# Mutating a minibinder against a SET domain-containing protein

A tyrosine on a β-strand of the target, a SET domain-containing protein, sat at the middle of the binding site. Its backbone paired with a strand of a 63-residue minibinder, while the binder's first helix lay against it.

Target sequence: MSKKYNEENPLVYCGPSPIHGKGLFARKQIAKGTHIGSYEGPETQKDGMHVLWVYDENDENPVGRNGKNVLRFCNHSSRPNAEFDGFELYAIRRIRKDEEITFHYGEDWDDDE

Starting binder: NNSERKERIFALIRQVRKQKPGLKFSVTLSPRGVIAFVRRPGEPPVTYTLKQLERILKELLAQ

Predicted structure:
Amino acid sequence: MSKKYNEENPLVYCGPSPIHGKGLFARKQIAKGTHIGSYEGPETQKDGMHVLWVYDENDENPVGRNGKNVLRFCNHSSRPNAEFDGFELYAIRRIRKDEEITFHYGEDWDDDE
Amino acid sequence: NNSERKERIFALIRQVRKQKPGLKFSVTLSPRGVIAFVRRPGEPPVTYTLKQLERILKELLAQ
Repeated sequence: MSKKYNEENPLVYCGPSPIHGKGLFARKQIAKGTHIGSYEGPETQKDGMHVLWVYDENDENPVGRNGKNVLRFCNHSSRPNAEFDGFELYAIRRIRKDEEITFHYGEDWDDDE
Repeated sequence: NNSERKERIFALIRQVRKQKPGLKFSVTLSPRGVIAFVRRPGEPPVTYTLKQLERILKELLAQ
């Protein structure tokens, strides 16, 4: 039984990236403010390479989500065109067709200690 | 490591929220950093290193 995580997003596709490995790309022009998709995958209590954590202001515990859909391929940029609000990815400026979609992973992205 | 730092951060968040329930902040972490710290609802998110956020949380506990 298979899931169609990577094939069901009408706005984006996965392909080779000049930034790193695979990347996330726009299928068509995406307007600023558009909801691109949700970071989907099983909830987890263990950290990992594709885990996003959201600790909302009223939650007792954080929610970790181990990304399994196409959004896990979204690469980092210091000048991103998208951002996450919780698990939801939004365009923060216009994204042209076939442009790579990127977000900022955090201030210590290059710190591997 | 980053996983251990995240665990300390979550523990600190629990402590701040218990001691200072009026502080309505939220945190979103990527694998390597703090992609959004929202100090109060409606304020813009700020990115930080994990080390910076740990220090901020300790300072909030000390107030």

That tyrosine was Tyr55. Strand 1 of the binder also paired with target Trp53, and the following loop and strands reached target Phe84, Phe103, Tyr105 and an acidic helix beginning at Glu107.

All structures and outcomes here were computed, and none was tested by experiment. Each design was made from, and compared with, the best sequence up to that point, called the parent. Mutations always refer to the binder.

## Phe10→Leu + Ile13→Val

With Phe10→Leu + Ile13→Val, computed binding fell sharply. In helix 1 of the parent, Phe10 rested against target Trp53, Tyr55 and Pro62, and Ile13 also met target Tyr55. The mutant could not be placed reliably on the target. Both replacements were hydrophobic but smaller, so they probably covered this aromatic patch less well.

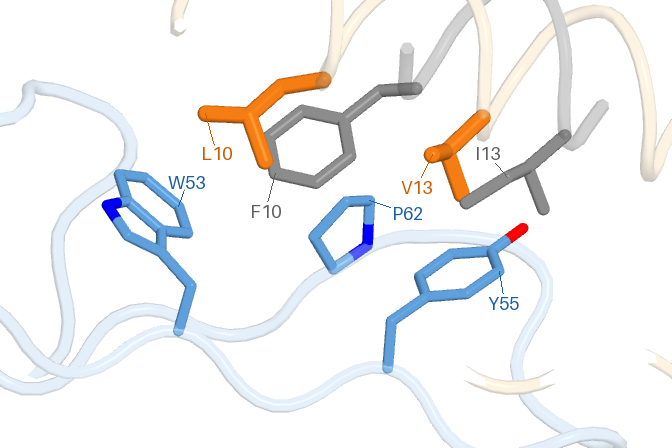
Phe10→Leu + Ile13→Val, with old side chains in gray, new ones in orange, and target Trp53, Tyr55 and Pro62 in blue. Dashes in these pictures mark polar contacts in a single prediction; only those that persist from model to model count as bonds in the text.

## Val27→Trp + Val34→His

Val27→Trp + Val34→His was predicted to weaken binding greatly. Val27 had made a backbone hydrogen bond with target Tyr55, whereas Val34, in the loop, only grazed target Gly106 and Glu107. No dependable complex emerged. A bulky indole may have disturbed the strand pairing, although the histidine could also have contributed.

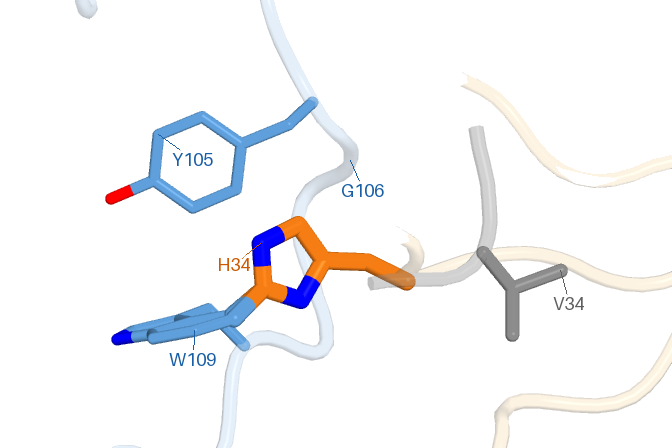
Val34→His beside target Tyr105, Gly106 and Trp109.

## Thr28→His + Leu50→His

The modelled interaction got weaker with Thr28→His + Leu50→His. On strand 1, Thr28 had made only glancing contact, whereas His28 lay against target Val54 and Gly86 and hydrogen-bonded to the latter's backbone. Binder Pro31 shifted from target Met49 to Val51 and Leu52. Position 50, in helix 2, had no lasting target contact in either form. The added contacts did not explain the decline.

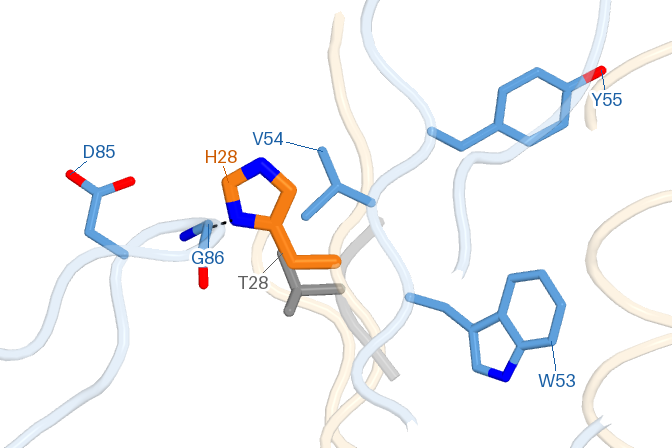
Thr28→His among target Trp53, Val54, Tyr55, Asp85 and Gly86.

## Arg14→Leu + Val27→Ile + Thr49→Lys

Computed binding went far down with Arg14→Leu + Val27→Ile + Thr49→Lys. Leu14, in helix 1, could not reproduce the arginine's hydrogen bond to target Asn61. On strand 3, Lys49 lost the threonine's contact with target Glu107 and Asp108, despite its complementary charge. Ile27 kept the backbone bond to target Tyr55, so that bond alone was evidently not enough.

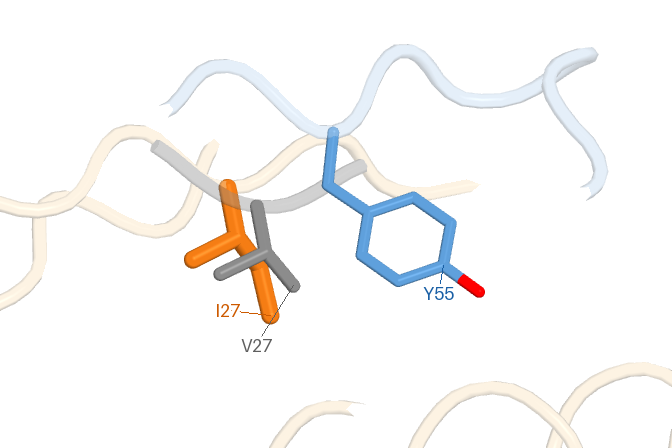
Val27→Ile next to target Tyr55.

## Lys24→Pro + Leu29→Phe

Lys24→Pro + Leu29→Phe lowered computed binding. Phe29 preserved the leucine's backbone bond and packing with target Trp53 and also reached Tyr55, while binder Arg17 stopped lying against that tyrosine. Position 24 remained at the fringe, near target Glu57. Proline may have constrained the loop before strand 1 unfavorably, but the two mutations were not separated.

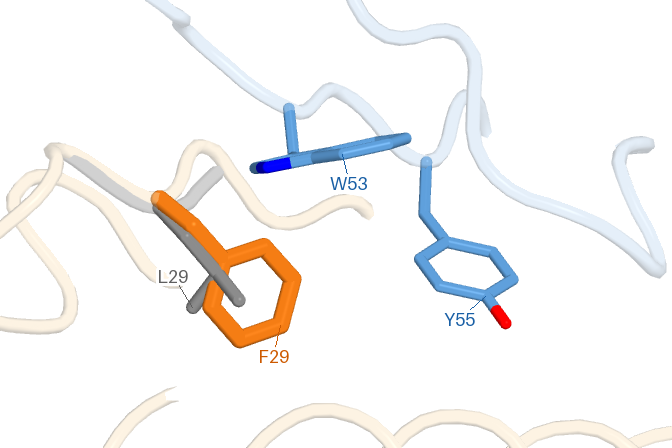
Leu29→Phe with target Trp53 and Tyr55.

## Phe25→Tyr + Leu29→Asp + Ser30→Glu

A large loss of predicted binding followed Phe25→Tyr + Leu29→Asp + Ser30→Glu. Phe25 had been peripheral, but Leu29 had leaned on target Trp53, and Ser30 had hydrogen-bonded to the backbone of target Tyr105. The mutant's position on the target was uncertain. Carboxylates are costly to strip of water, and probably suited neither this aromatic surface nor its acidic surroundings.

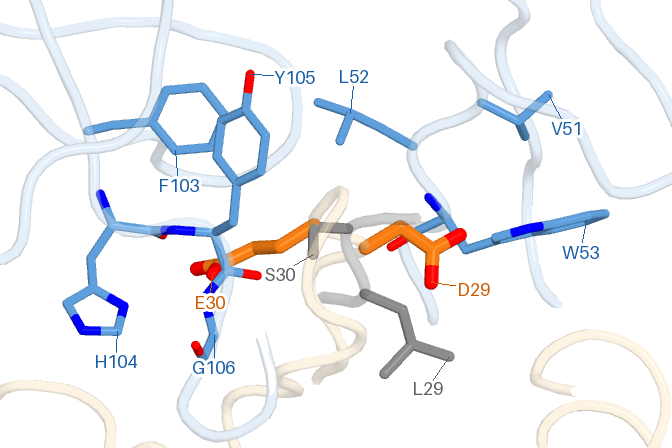
Leu29→Asp + Ser30→Glu overlaid on the parent's pose, with target residues including Leu52, Trp53, Phe103 and Tyr105.

## Ser3→Asp + Phe10→Leu + Tyr48→Phe

The modelled interaction became much weaker with Ser3→Asp + Phe10→Leu + Tyr48→Phe, and no trustworthy arrangement was found. Ser3 had hydrogen-bonded to target Asp47, which an aspartate might repel, while Tyr48 had merely brushed target Glu107. Removing the Phe10 ring from target Trp53, Tyr55 and Pro62 was again a plausible cause.

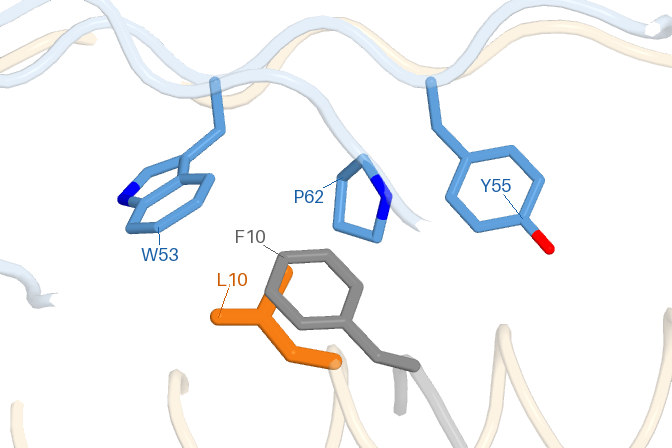
Phe10→Leu beside target Trp53, Tyr55 and Pro62.

## Phe10→Leu + Arg17→Met + Leu29→Val

Phe10→Leu + Arg17→Met + Leu29→Val sent computed binding steeply down and left the binding mode unresolved. Arg17, in helix 1, had lain along target Tyr55 and Glu57 and hydrogen-bonded to the backbone of Asp56 and Asp59. A methionine side chain cannot donate such bonds. The other mutations shrank side chains that had covered target Trp53, so polar and nonpolar losses may have combined.

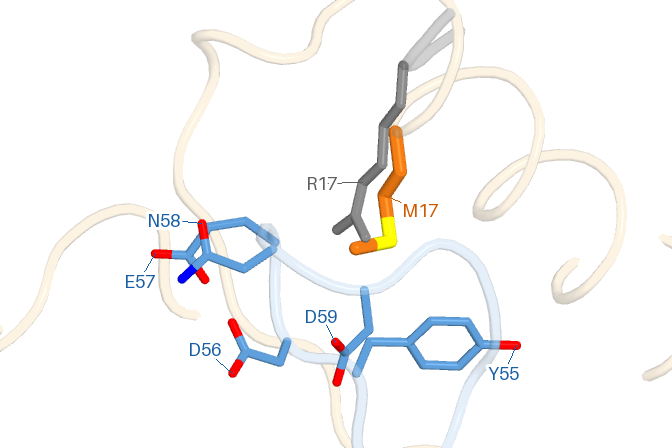
Arg17→Met alongside the target segment from Tyr55 to Asp59.

## Ser30→Pro + Arg32→Ala

With Ser30→Pro + Arg32→Ala, computed binding went up, and this design became the parent. Pro30 exchanged the serine's contacts with target Tyr105 for packing against Phe103. Ala32 gave up the arginine's contact with target Trp109 and salt bridge to Asp112, but formed a backbone hydrogen bond with Met49. Nearby, binder Thr28 gained a hydrogen bond to the backbone of target Gly86. The loop appeared to have settled differently, perhaps because a rigid, nonpolar proline suited the aromatic surface.

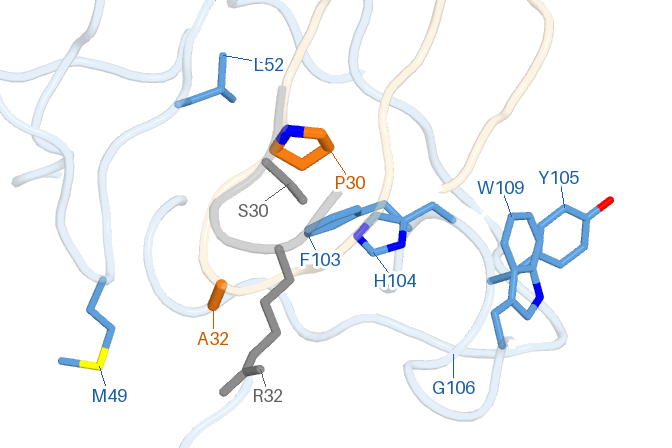
Ser30→Pro + Arg32→Ala with target residues including Met49, Phe103, Tyr105 and Trp109.

## Ala32→Arg + Gly33→Ala + Val34→Gly + Leu53→Phe

Ala32→Arg + Gly33→Ala + Val34→Gly + Leu53→Phe was predicted to strengthen binding, and all four mutations were carried forward. Where Gly33 had made no stable contact, Ala33 nestled against target His76 and Phe103 and formed a backbone bond with Gly106. The restored Arg32 now engaged target Met49. Binder Gly34 hardly met the target, and binder Phe53, in helix 2, stayed out of the interface. The added methyl group may have filled a small space while the neighboring glycine eased the turn, though neither was tested alone.

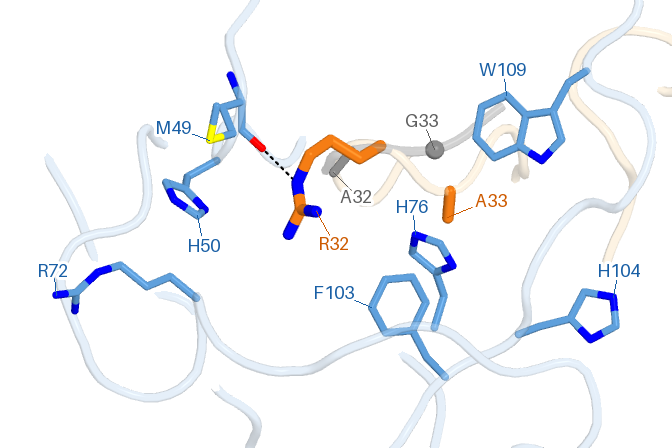
Ala32→Arg + Gly33→Ala with target residues including Met49, His76 and Phe103.

## Val27→Ser + Arg39→His

Val27→Ser + Arg39→His made the modelled interaction weaker. On strand 2, His39 still touched target Asp85 but lost the arginine's salt bridge, as expected of a shorter, mostly neutral side chain. Ser27 retained the backbone bond to target Tyr55, yet binder Leu29 lost its packing against target Trp53. Serine favors strands less than valine does and may have loosened this segment.

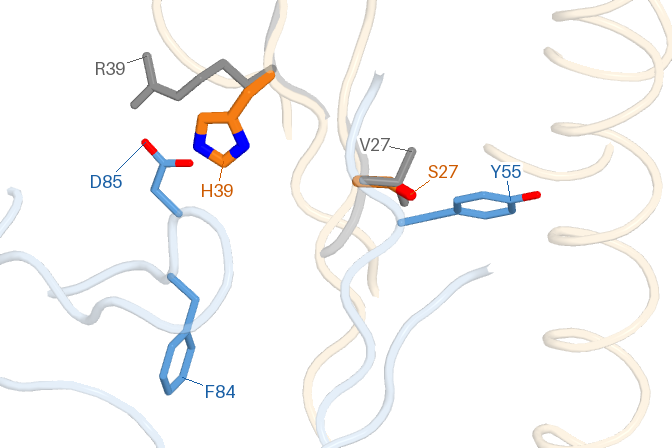
Val27→Ser + Arg39→His with target Tyr55, Phe84 and Asp85.

## Glu7→Gln + Leu29→Phe + Phe37→Ile

Computed binding rose with Glu7→Gln + Leu29→Phe + Phe37→Ile, which became the parent. Phe29 kept both the backbone bond and the packing with target Trp53. On strand 2, Ile37 largely surrendered the phenylalanine's contacts with target Glu83, Phe84 and Phe103. Meanwhile binder Thr28 reached target Phe84, binder Pro31 reached target Tyr39, and binder Ala33 reached target Tyr105.

A smaller residue at position 37 may have let its neighbors approach. Gln7 made no lasting contact but removed a negative charge from a binder facing an acidic site. Since Leu29→Phe had also appeared in a poorer design, its own contribution remained unclear.

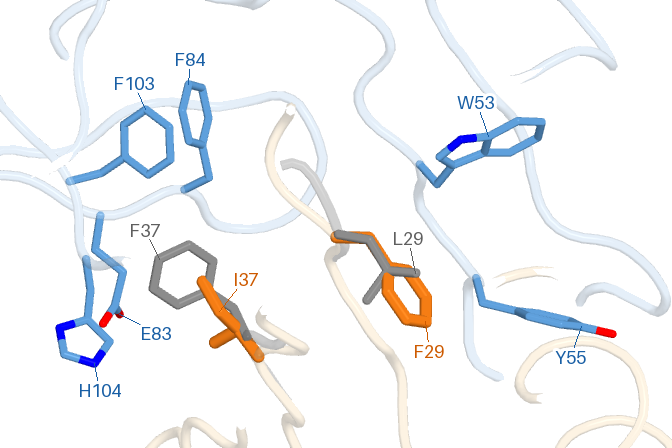
Leu29→Phe + Phe37→Ile with target residues including Trp53, Glu83, Phe84 and Phe103.

## Lys24→Pro + Ala36→His + Gln52→Glu

Lys24→Pro + Ala36→His + Gln52→Glu was predicted to weaken binding severely. Pro24 only skimmed target Glu57, His36 came marginally within reach of target Glu83 and Phe84, and binder position 52 stayed outside the interface. However, binder Ala33 lost its backbone bond to target Gly106. The effect was probably indirect, since the contacts hardly accounted for its size.

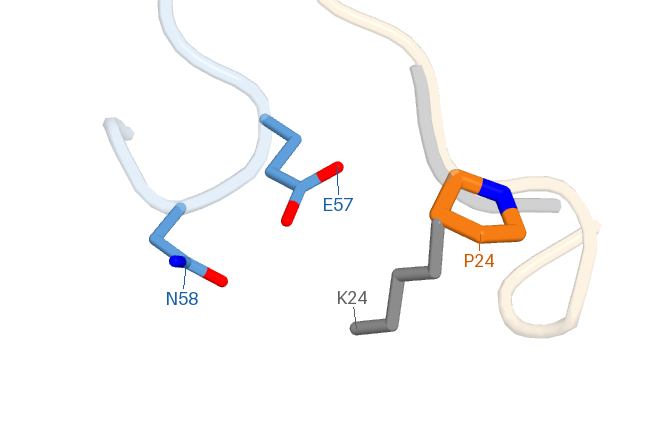
Lys24→Pro near target Glu57 and Asn58.

## Ile13→Gln + Lys51→Tyr

Computed binding was about the same with Ile13→Gln + Lys51→Tyr, so the parent was kept. Gln13 lay against target Tyr55 as isoleucine had, suggesting that its methylene groups could supply similar packing. In helix 2, Lys51 had only grazed target Asp108 and Asp112, so little was apparently lost when tyrosine made no stable contact.

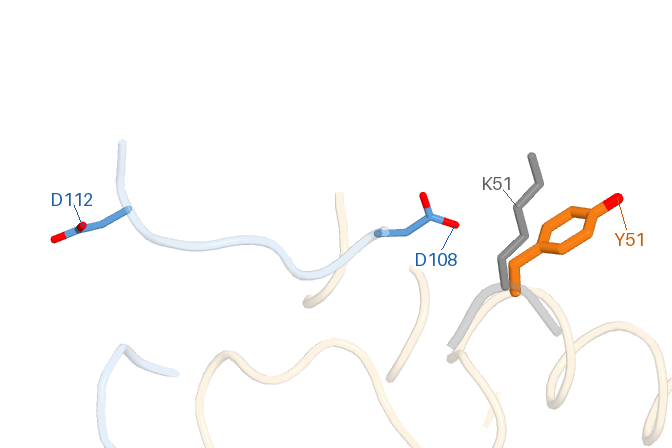
Lys51→Tyr with target Asp108 and Asp112.

## Arg14→Ile + Arg32→Leu

Arg14→Ile + Arg32→Leu left the modelled interaction essentially unchanged and was not retained. Ile14 lost the hydrogen bond to target Asn61. Leu32 maintained the packing against target Met49, and its backbone gained a hydrogen bond to target His76. Either the arginines' charged ends mattered little here, or gain and loss offset one another.

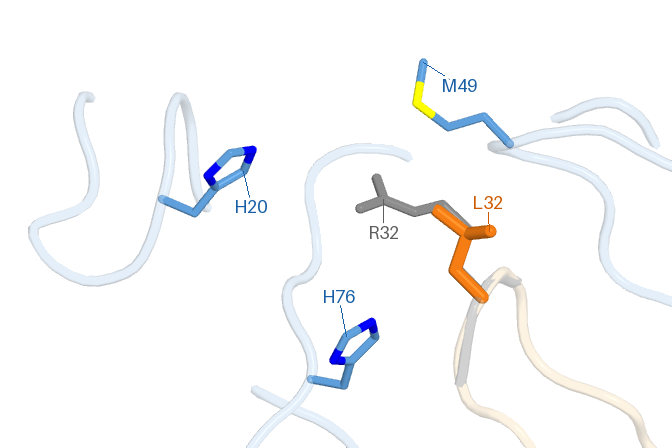
Arg32→Leu among target His20, Met49 and His76.

## Arg17→Lys + Ala33→Gln

Predicted binding declined with Arg17→Lys + Ala33→Gln. Lys17 stayed against target Tyr55, but bonded to the backbone of Asp56 and Glu57 instead of Asp56 and Asp59. Gln33 hydrogen-bonded to target His76 while losing the packing with Tyr105 and the backbone bond to Gly106. Binder Thr28 and Pro30 also parted from target Phe84, suggesting that the longer side chain displaced the loop, though the lysine may have shared responsibility.

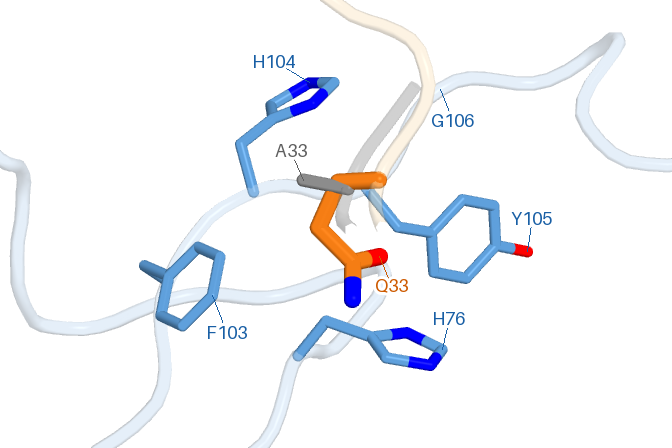
Ala33→Gln with target His76 and Phe103 through Gly106.

## Arg5→Lys + Lys6→Ile + Arg17→Pro + Lys51→Arg

With Arg5→Lys + Lys6→Ile + Arg17→Pro + Lys51→Arg, computed binding held roughly level, and the parent stayed. Position 5 switched its salt bridge from target Asp112 to Asp108, Ile6 lost the bridge to target Asp47, and Arg51 gained one to target Asp110. Pro17 still touched target Glu57 but lacked the arginine's hydrogen bonds. Binder Phe25 may have compensated by settling against target Tyr55 and pairing with the backbone of Glu57.

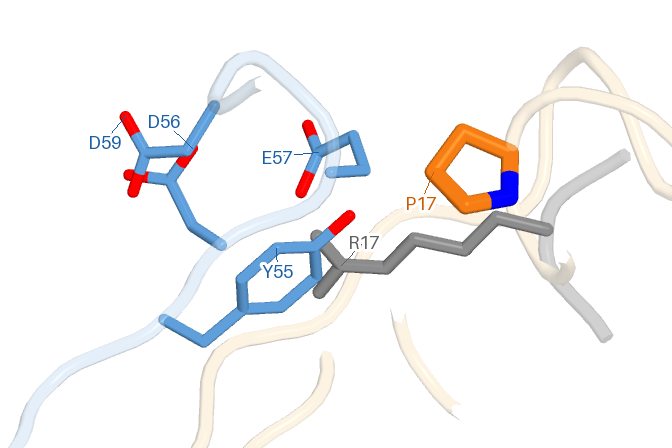
Arg17→Pro beside target Tyr55, Asp56, Glu57 and Asp59.

## Lys6→Thr + Lys24→Asn + Arg32→Ala

Lys6→Thr + Lys24→Asn + Arg32→Ala made little difference to predicted binding and was not carried forward. Thr6 lost the salt bridge to target Asp47, and Asn24 remained peripheral. Ala32 traded packing against target Met49 for a hydrogen bond from its backbone to target His76. None of the three positive charges appeared essential in this setting.

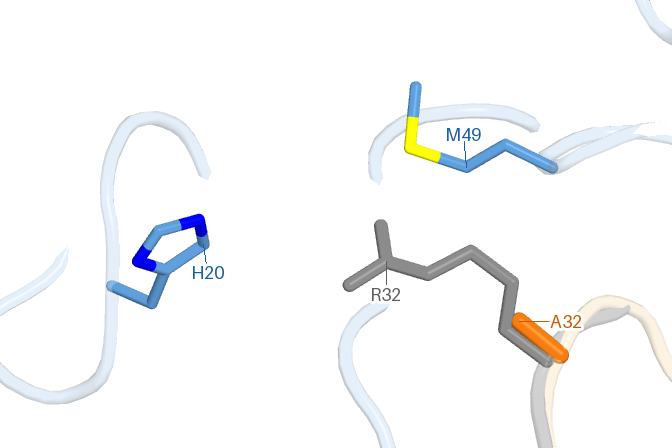
Arg32→Ala with target His20 and Met49.

## The resulting binder

The best design overall was the one produced by Glu7→Gln + Leu29→Phe + Phe37→Ile. It also inherited Ser30→Pro + Gly33→Ala + Val34→Gly + Leu53→Phe. Its computed binding was far stronger than that of the start, and its interface was predicted with confidence.

Final binder: NNSERKQRIFALIRQVRKQKPGLKFSVTFPPRAGIAIVRRPGEPPVTYTLKQFERILKELLAQ

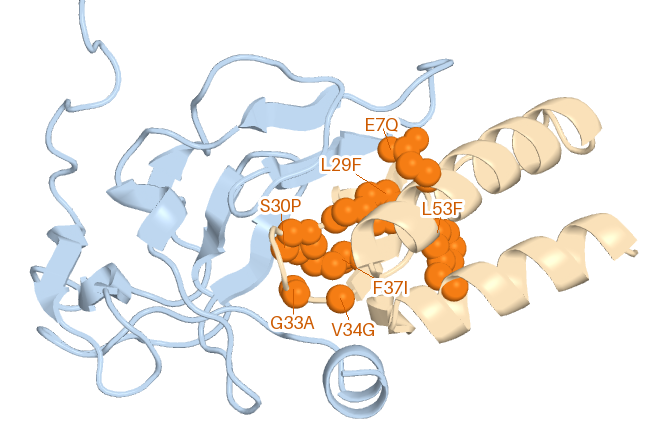
The whole final complex, with the target in pale blue, the binder in pale orange, and side chains that differ from the start as orange spheres.

## What the target wanted from a binder

The predictions favored a binder strand paired through positions 27 and 29 with target Tyr55 and Trp53. Valine at 27 and leucine or phenylalanine at 29 served well, with Phe10 covering the same aromatic patch. Binder position 13 accepted isoleucine or glutamine. Arg17 secured the adjacent target loop, although it was replaceable when other contacts formed.

Around target Phe84, Phe103 and Tyr105, the models preferred a compact binder loop containing Pro30, Ala33 and Gly34, with Thr28 bonding to target Gly86 and Arg39 meeting target Glu83 and Asp85. Binder positions 6, 32 and 51 tolerated quite different side chains.

The predictions disfavored designs with leucine at binder position 10, acidic residues at 29 and 30, proline at 24, glutamine at 33, histidine at 28, 34, 36 or 39, or any tested replacement of Val27. Each came with other mutations, so these cautions applied most firmly to the combinations tried. Overall, computed binding favored preserving the strand pairing and aromatic cover while fitting small residues closely into the loop.